Side-chain recognition in a minibinder for peptide-methionine (R)-S-oxide reductase

The target is peptide-methionine (R)-S-oxide reductase from Amniota.

Target sequence: NTGSLTKCEPSLAKSDWQRKLTPEQFYVTREKGTELPFSGIYLNTKEAGMYHCVCCDSPLFSSEKKYCSGTGWPSFSEAHGTSGSDESNTGILRRLDTSLGLARTEVVCKQAHLGHVFPDGPGPTGQRFCINSVALKFKPSKH

Starting minibinder: QYRLFKEIYRPDGERPVEVFGHPLPQDGRYFEAPESALDEITERAQAFKRRNPEPSREEFRRFVEDLERAIRRR

Predicted starting complex, target first:
């Protein structure tokens, strides 16, 4: 914006992200890394609440959609705000990921790599959102 | 039951040592572990991460083999 003082924008320079995030958070969210399996703090969490992005604070996944997939990462059957198959009101986006020669579907928010989604999930969605704990910040339900 | 992956297969000719993607449903070799072992698995994974913040593929493979051995003794 020319001619006006800009308020602090949500988009940060690399050095600002490195300052704001732990090295592991930065590796996962900004460099598309994957946390070590079974090491994440949200793997076993059963508490009611909402999982937000550590980078942009958007609500991404409800605890009500969290389930035990038998993998080393938190798993969700649906993104928060999904209506049927429509994800347009969610904080997530899908991208084709052909890195290393395999086709996977990457899941991101506007500021962060989050993980991947697979068609081997439970229930009516059939979706398994396989998400790095390190990319999430849990906010318990207080009501 | 949990699937503990021993190795993630990639179709390319090179596999990055420090990069483990989320596996496809059919990818990799794994062993199964009961839910009752989850606390031990998590503790060992967190300890391994503290000692090896950038683990090589070989270091990770040894960690998984040691973990498999520990779980089989239960």
């Amino acid at each position: 914006n020319t001619g006006s003082l800009t308020k602090c924008e949500p988009s940060l320079a690399k050095s600002d992200w490195q300052r704001k995030l732990t090295p592991e958070q930065f590796y996962v969210t900004r460099e598309k890394g994957t946390e070590l399996p079974f090491s994440g703090i949200y793997l076993n969490t059963k508490e009611a609440g909402m999982y937000h992005c550590v980078c942009c604070d958007s609500p991404l996944f409800s605890s009500e959609k969290k389930y035990c997939s038998g993998t080393g990462w938190p798993s969700f059957s649906e993104a928060h705000g999904t209506s049927g198959s429509d994800e347009s009101n969610t904080g997530i986006l899908r991208r084709l990921d052909t890195s290393l020669g395999l086709a996977r579907t990457e899941v991101v928010c506007k500021q962060a790599h989050l993980g991947h989604v697979f068609p081997d999930g439970p229930g009516p969605t059939g979706q398994r959102f396989c998400i790095n704990s390190v990319a999430l910040k849990f906010k318990p339900s207080k009501h | 039951q949990y699937r503990l992956f021993k190795e993630i297969y990639r179709p390319d000719g090179e596999r990055p040592v420090e990069v483990f993607g989320h596996p496809l449903p059919q990818d990799g070799r794994y062993f199964e572990a009961p839910e009752s072992a989850l606390d031990e698995i998590t503790e060992r994974a967190q300890a391994f991460k503290r000692r090896n913040p950038e683990p090589s593929r070989e270091e990770f493979r040894r960690f998984v083999e040691d973990l498999e051995r520990a779980i089989r003794r239960r």

All structures and binding effects here are computed predictions, and none has been measured.

The first mutant, A45L, enlarges an alanine in the binder's first helix that rests against target Phe38 and Ser39. It should bind far less avidly than the starting design. No reliable bound arrangement emerges, plausibly because the helix lies too close to this target loop to admit leucine.

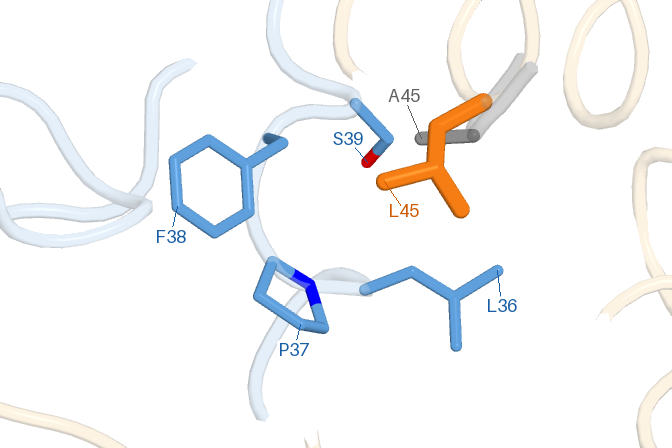
A45L is shown with the old side chain in gray, the new one in orange and target Leu36 through Ser39 in blue. In every panel, a dashed line is a polar contact in that particular model; only those that persist from model to model count as bonds in the text.

The next mutant pairs A45Q with E35R, which replaces a glutamate of the same helix that grazes target Lys46. It is predicted to engage the target far less tightly than the start. Its placement is uncertain. Neither mutation is tested alone, but glutamine, like leucine, could crowd the space that Ala45 fills.

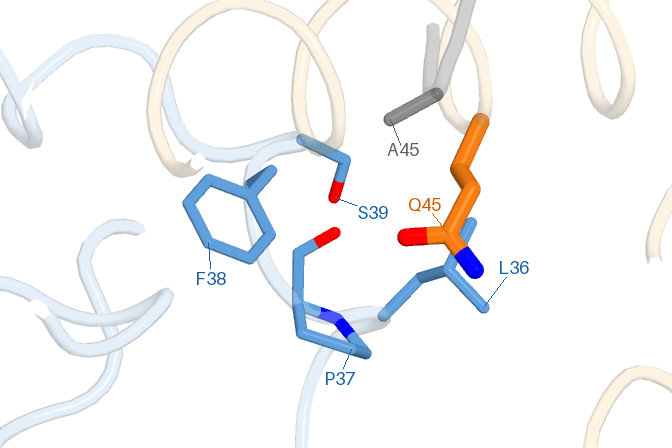
A45Q is laid onto the earlier design's pose beside target Phe38 and Ser39.

G21L adds a side chain to a binder loop glycine with no lasting target contact. In the prediction, it greatly impairs binding. No convincing complex forms, and lost contacts cannot explain this. The loop may need glycine's small size or its unusual backbone angles.

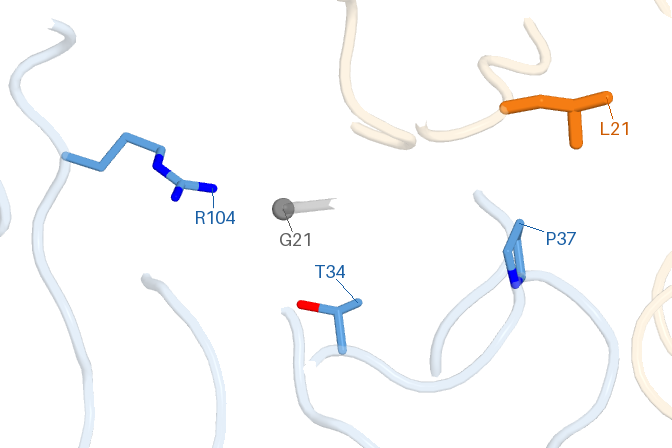
G21L is laid onto the earlier design's pose near target Thr34, Pro37 and Arg104.

R10Q and K49R come together. Binder Arg10, in a loop, has no regular partner, while Lys49, in the first helix, forms a salt bridge with target Glu24 and a hydrogen bond with Ser39. Modeling suggests that the pair greatly loosens binding. The mutant finds no dependable placement, and disruption of the lysine's polar contacts is a likely contributor.

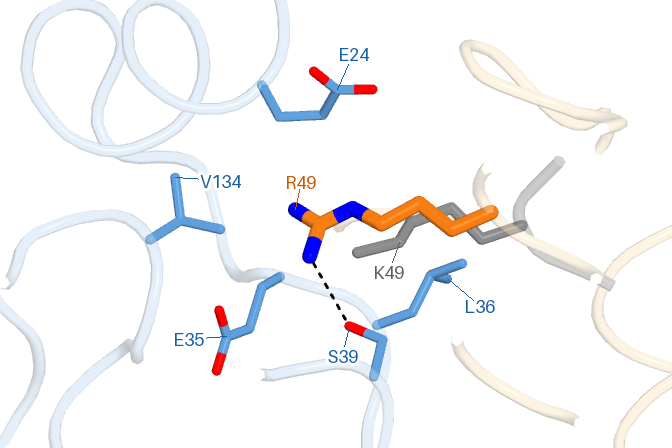
K49R from the double mutant is shown with target Glu24, Glu35, Leu36 and Ser39.

K49R alone alters the same link to target Glu24 and Ser39. Relative to the start, it is expected to make a poorer binder, though by less than the pair does. The complex is again poorly defined. Arginine keeps the charge, so lysine's reach and compact tip probably matter, and R10Q appears to add a cost of its own.

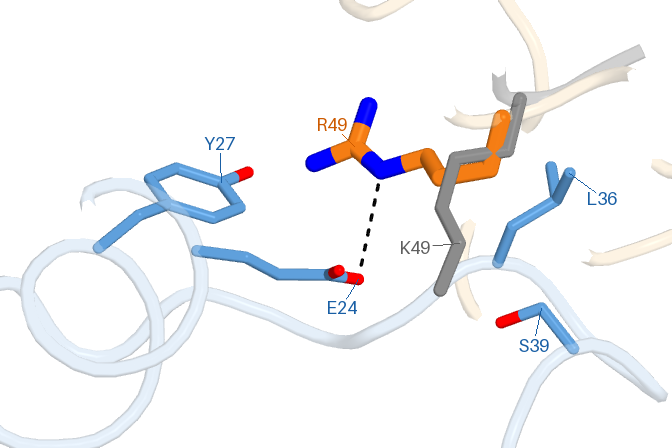
K49R is shown with target Glu24, Tyr27, Leu36 and Ser39.

T42W replaces a threonine in the binder's first helix that only brushes target Phe38, Leu43 and Asn44. This mutant should bind far less avidly than the start, which remains the best design so far. It has no clear binding geometry, perhaps because the indole cannot fit. A light contact need not mean spare room.

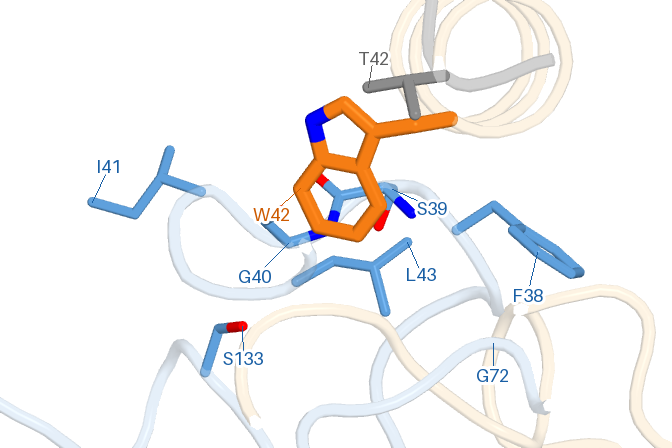
T42W is laid onto the earlier design's pose near target Phe38, Ser39 and Leu43.

E54H changes a binder loop glutamate that has no persistent contact with the target. The mutant is predicted to engage more tightly than the start, and the mutation is carried forward. His54 lies against target Tyr27, suggesting that its ring gives the tyrosine a better packing partner than a carboxylate does.

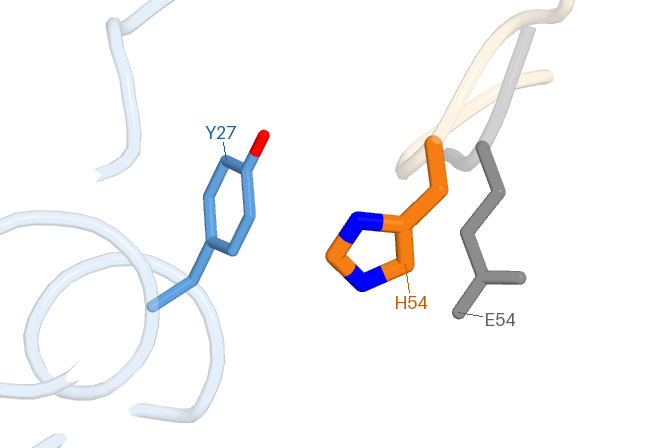
E54H is shown beside target Tyr27.

R10W and H22Y alter two binder loop residues, the unengaged Arg10 and His22, which nestles among target Thr34, Trp73, Phe118 and Cys130. Introduced into the E54H design, they impair computed binding. Trp10 finds no stable partner, Tyr22 meets target Pro119 instead, and the binder shifts, losing the backbone hydrogen bond from its Arg3 to target Gly70. Tyrosine may be too large for the histidine's site, although the pair does not isolate that effect.

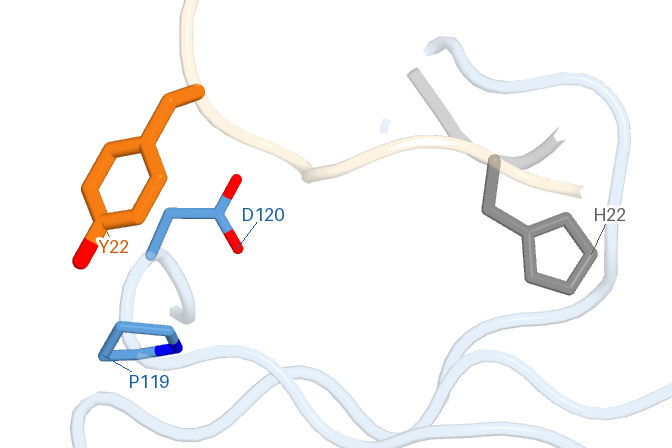
H22Y is shown near target Pro119 and Asp120, with the old binder laid onto the new pose.

L24Q puts a polar side chain in place of a binder loop leucine touching target Phe118. The modeled complex suggests tighter binding than in the best design so far, and L24Q joins E54H. Gln24 still touches Phe118, and binder His22 gains a hydrogen bond to target Asn132. The benefit may be indirect, arising from a better-seated loop.

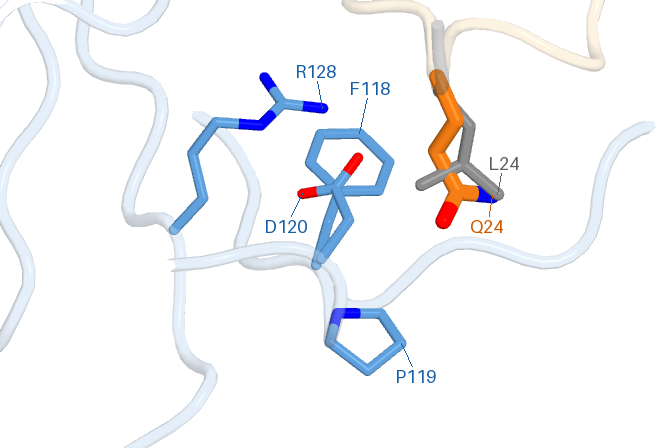
L24Q is shown with target Phe118, Pro119, Asp120 and Arg128.

I41R brings a charge to a position in the binder's first helix that contacts target Phe38. Relative to the best design so far, it is predicted to make a far poorer binder. Arg41 still reaches Phe38, but the binder moves, its Leu4 leaves that ring and its Arg3 loses the bond to target Gly70. A long, charged side chain probably disturbs this hydrophobic cluster.

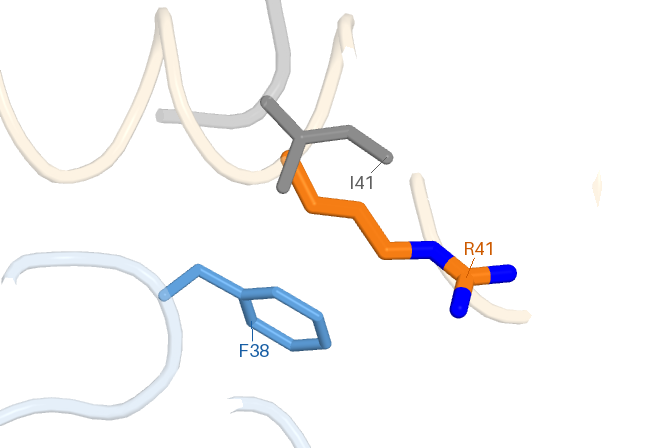
I41R is shown beside target Phe38.

R3H changes the residue in the binder's first strand whose backbone bonds to that of target Gly70. The mutant should bind less avidly than the best design so far. The bond survives, while the binder shifts and its Phe20 meets target Pro37. These contacts do not explain the decline.

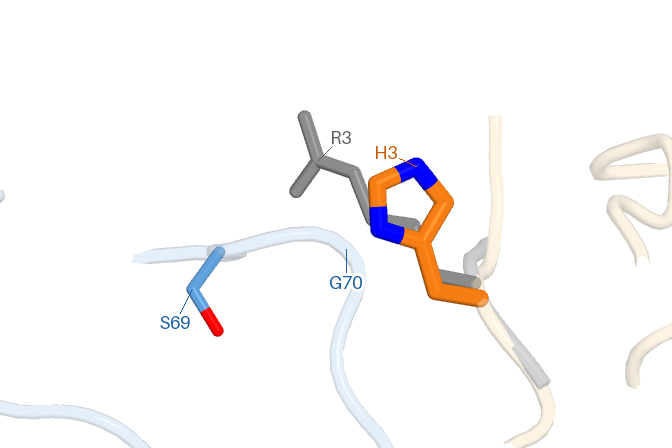
R3H is shown with target Ser69 and Gly70.

P11V replaces a binder loop proline lying against target Gly101 and Leu102. This mutant is expected to engage about as tightly as the best design so far, and it is not kept. Val11 only skims target Leu100 and Gly101, while binder Phe20 gains contact with target Pro37. Either the proline's packing matters little or the new contact offsets its loss.

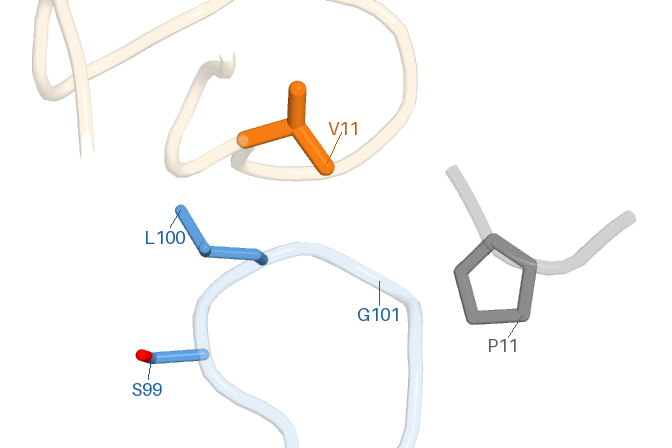
P11V is shown near target Ser99, Leu100 and Gly101, with the old binder laid onto the new pose.

H22Y now appears alone. Binder His22 here sits among target Thr34, Trp73, Gly115, His116, Phe118 and Cys130, with hydrogen bonds to His116 and Asn132. The mutation greatly impairs predicted binding. Tyr22 holds no lasting contact, and as the binder shifts, its Pro23 and Gln24 leave target Trp73 and Phe118. The site seems to require histidine's smaller ring and its hydrogen-bonding nitrogens.

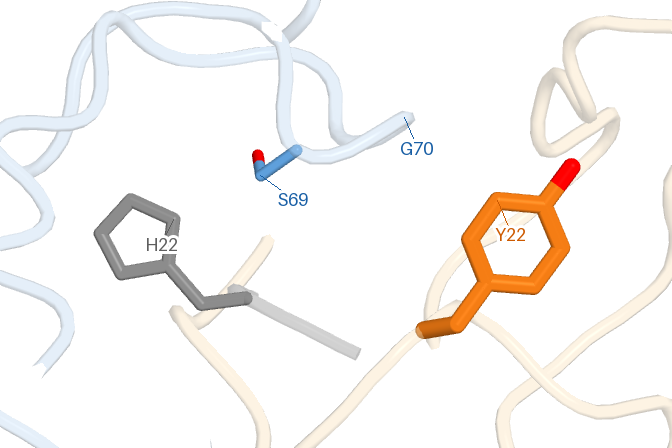
H22Y is shown near target Ser69 and Gly70, with the old binder laid onto the new pose.

I41V trims one carbon from the binder isoleucine facing target Phe38. Modeling suggests that it greatly loosens binding compared with the best design so far. Val41 still touches the ring, but binder His22 loses its hydrogen bond to target His116, and binder Phe60 parts from target Pro37. Taken with I41R, this suggests that isoleucine's exact shape helps position the wider interface.

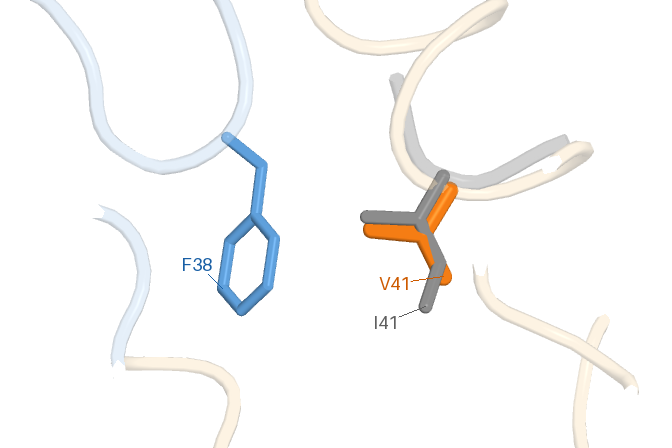
I41V is shown beside target Phe38.

L4I and I8L exchange isomers in the binder's first strand, where Leu4 contacts target Phe38 and Ile8 grazes target Leu102. Relative to the best design so far, they are predicted to make a better binder, and both are kept. Ile4 stays on Phe38, while Leu8 has no regular target contact. Branching nearer the backbone may suit the strand at position 4, but neither mutation can be credited alone.

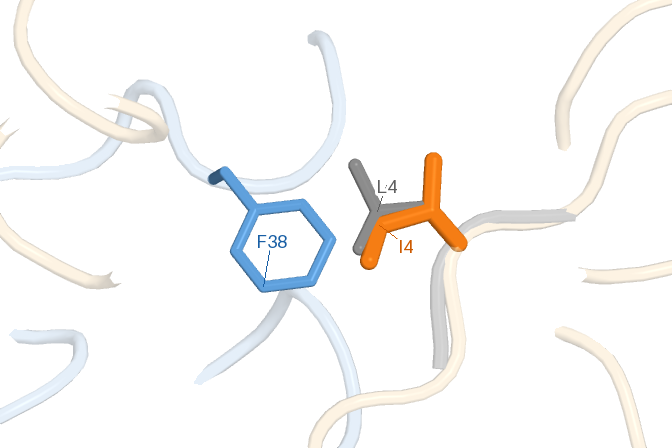
L4I is shown beside target Phe38.

Q24W and H54L replace the binder loop residues touching target Phe118 and Tyr27, respectively. This mutant should bind far less avidly than the best design so far. Neither new residue holds on to the target, the binder shifts, and its His22 loses contact with target Thr34, Trp73 and Gly115. Excess bulk at 24, loss of the ring at 54, or both could be responsible.

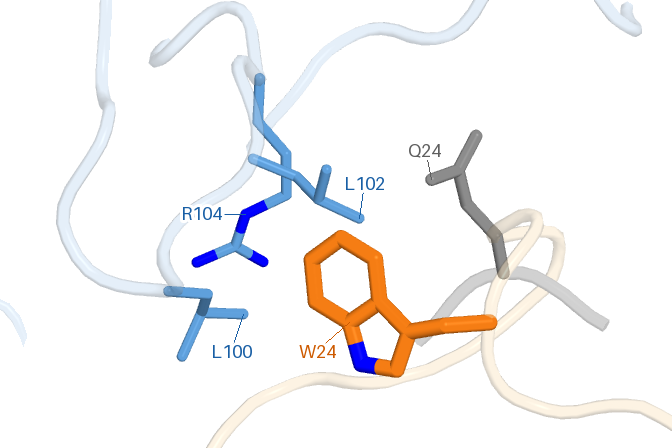
Q24W is shown near target Leu100, Leu102 and Arg104, with the old binder laid onto the new pose.

The best design overall carries L4I, I8L, L24Q and E54H. It is predicted to bind far better than the start, with a confidently modeled interface.

Final sequence: QYRIFKELYRPDGERPVEVFGHPQPQDGRYFEAPESALDEITERAQAFKRRNPHPSREEFRRFVEDLERAIRRR

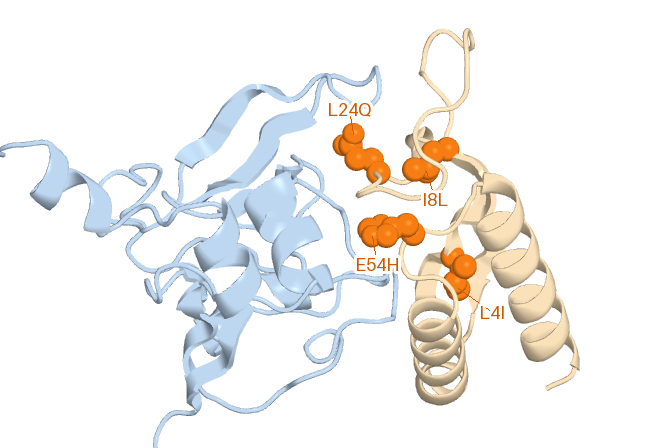
The whole final complex is shown with the target in pale blue, the binder in pale orange and the side chains that differ from the start as orange spheres.

The predictions favor a binder that surrounds target Phe38 with closely fitted, uncharged side chains, here Tyr2, Ile4, Leu38, Ile41, Thr42 and Ala45. Alongside them, binder Phe20, Phe48 and Phe60 cover the patch formed by target Leu36 and Pro37. A second anchor is histidine at binder position 22, enclosed near target Trp73 and Phe118 and bonded to His116 and Asn132. The models also favor glycine at 21, glutamine at 24, lysine at 49 for target Glu24 and Ser39, histidine at 54 for target Tyr27, and arginine at 3, its backbone paired with target Gly70. They disfavor added bulk at binder positions 21, 22, 42 and 45, and charge or shortening at 41. Where the fit is close, even conservative mutations such as I41V and K49R are predicted to weaken binding.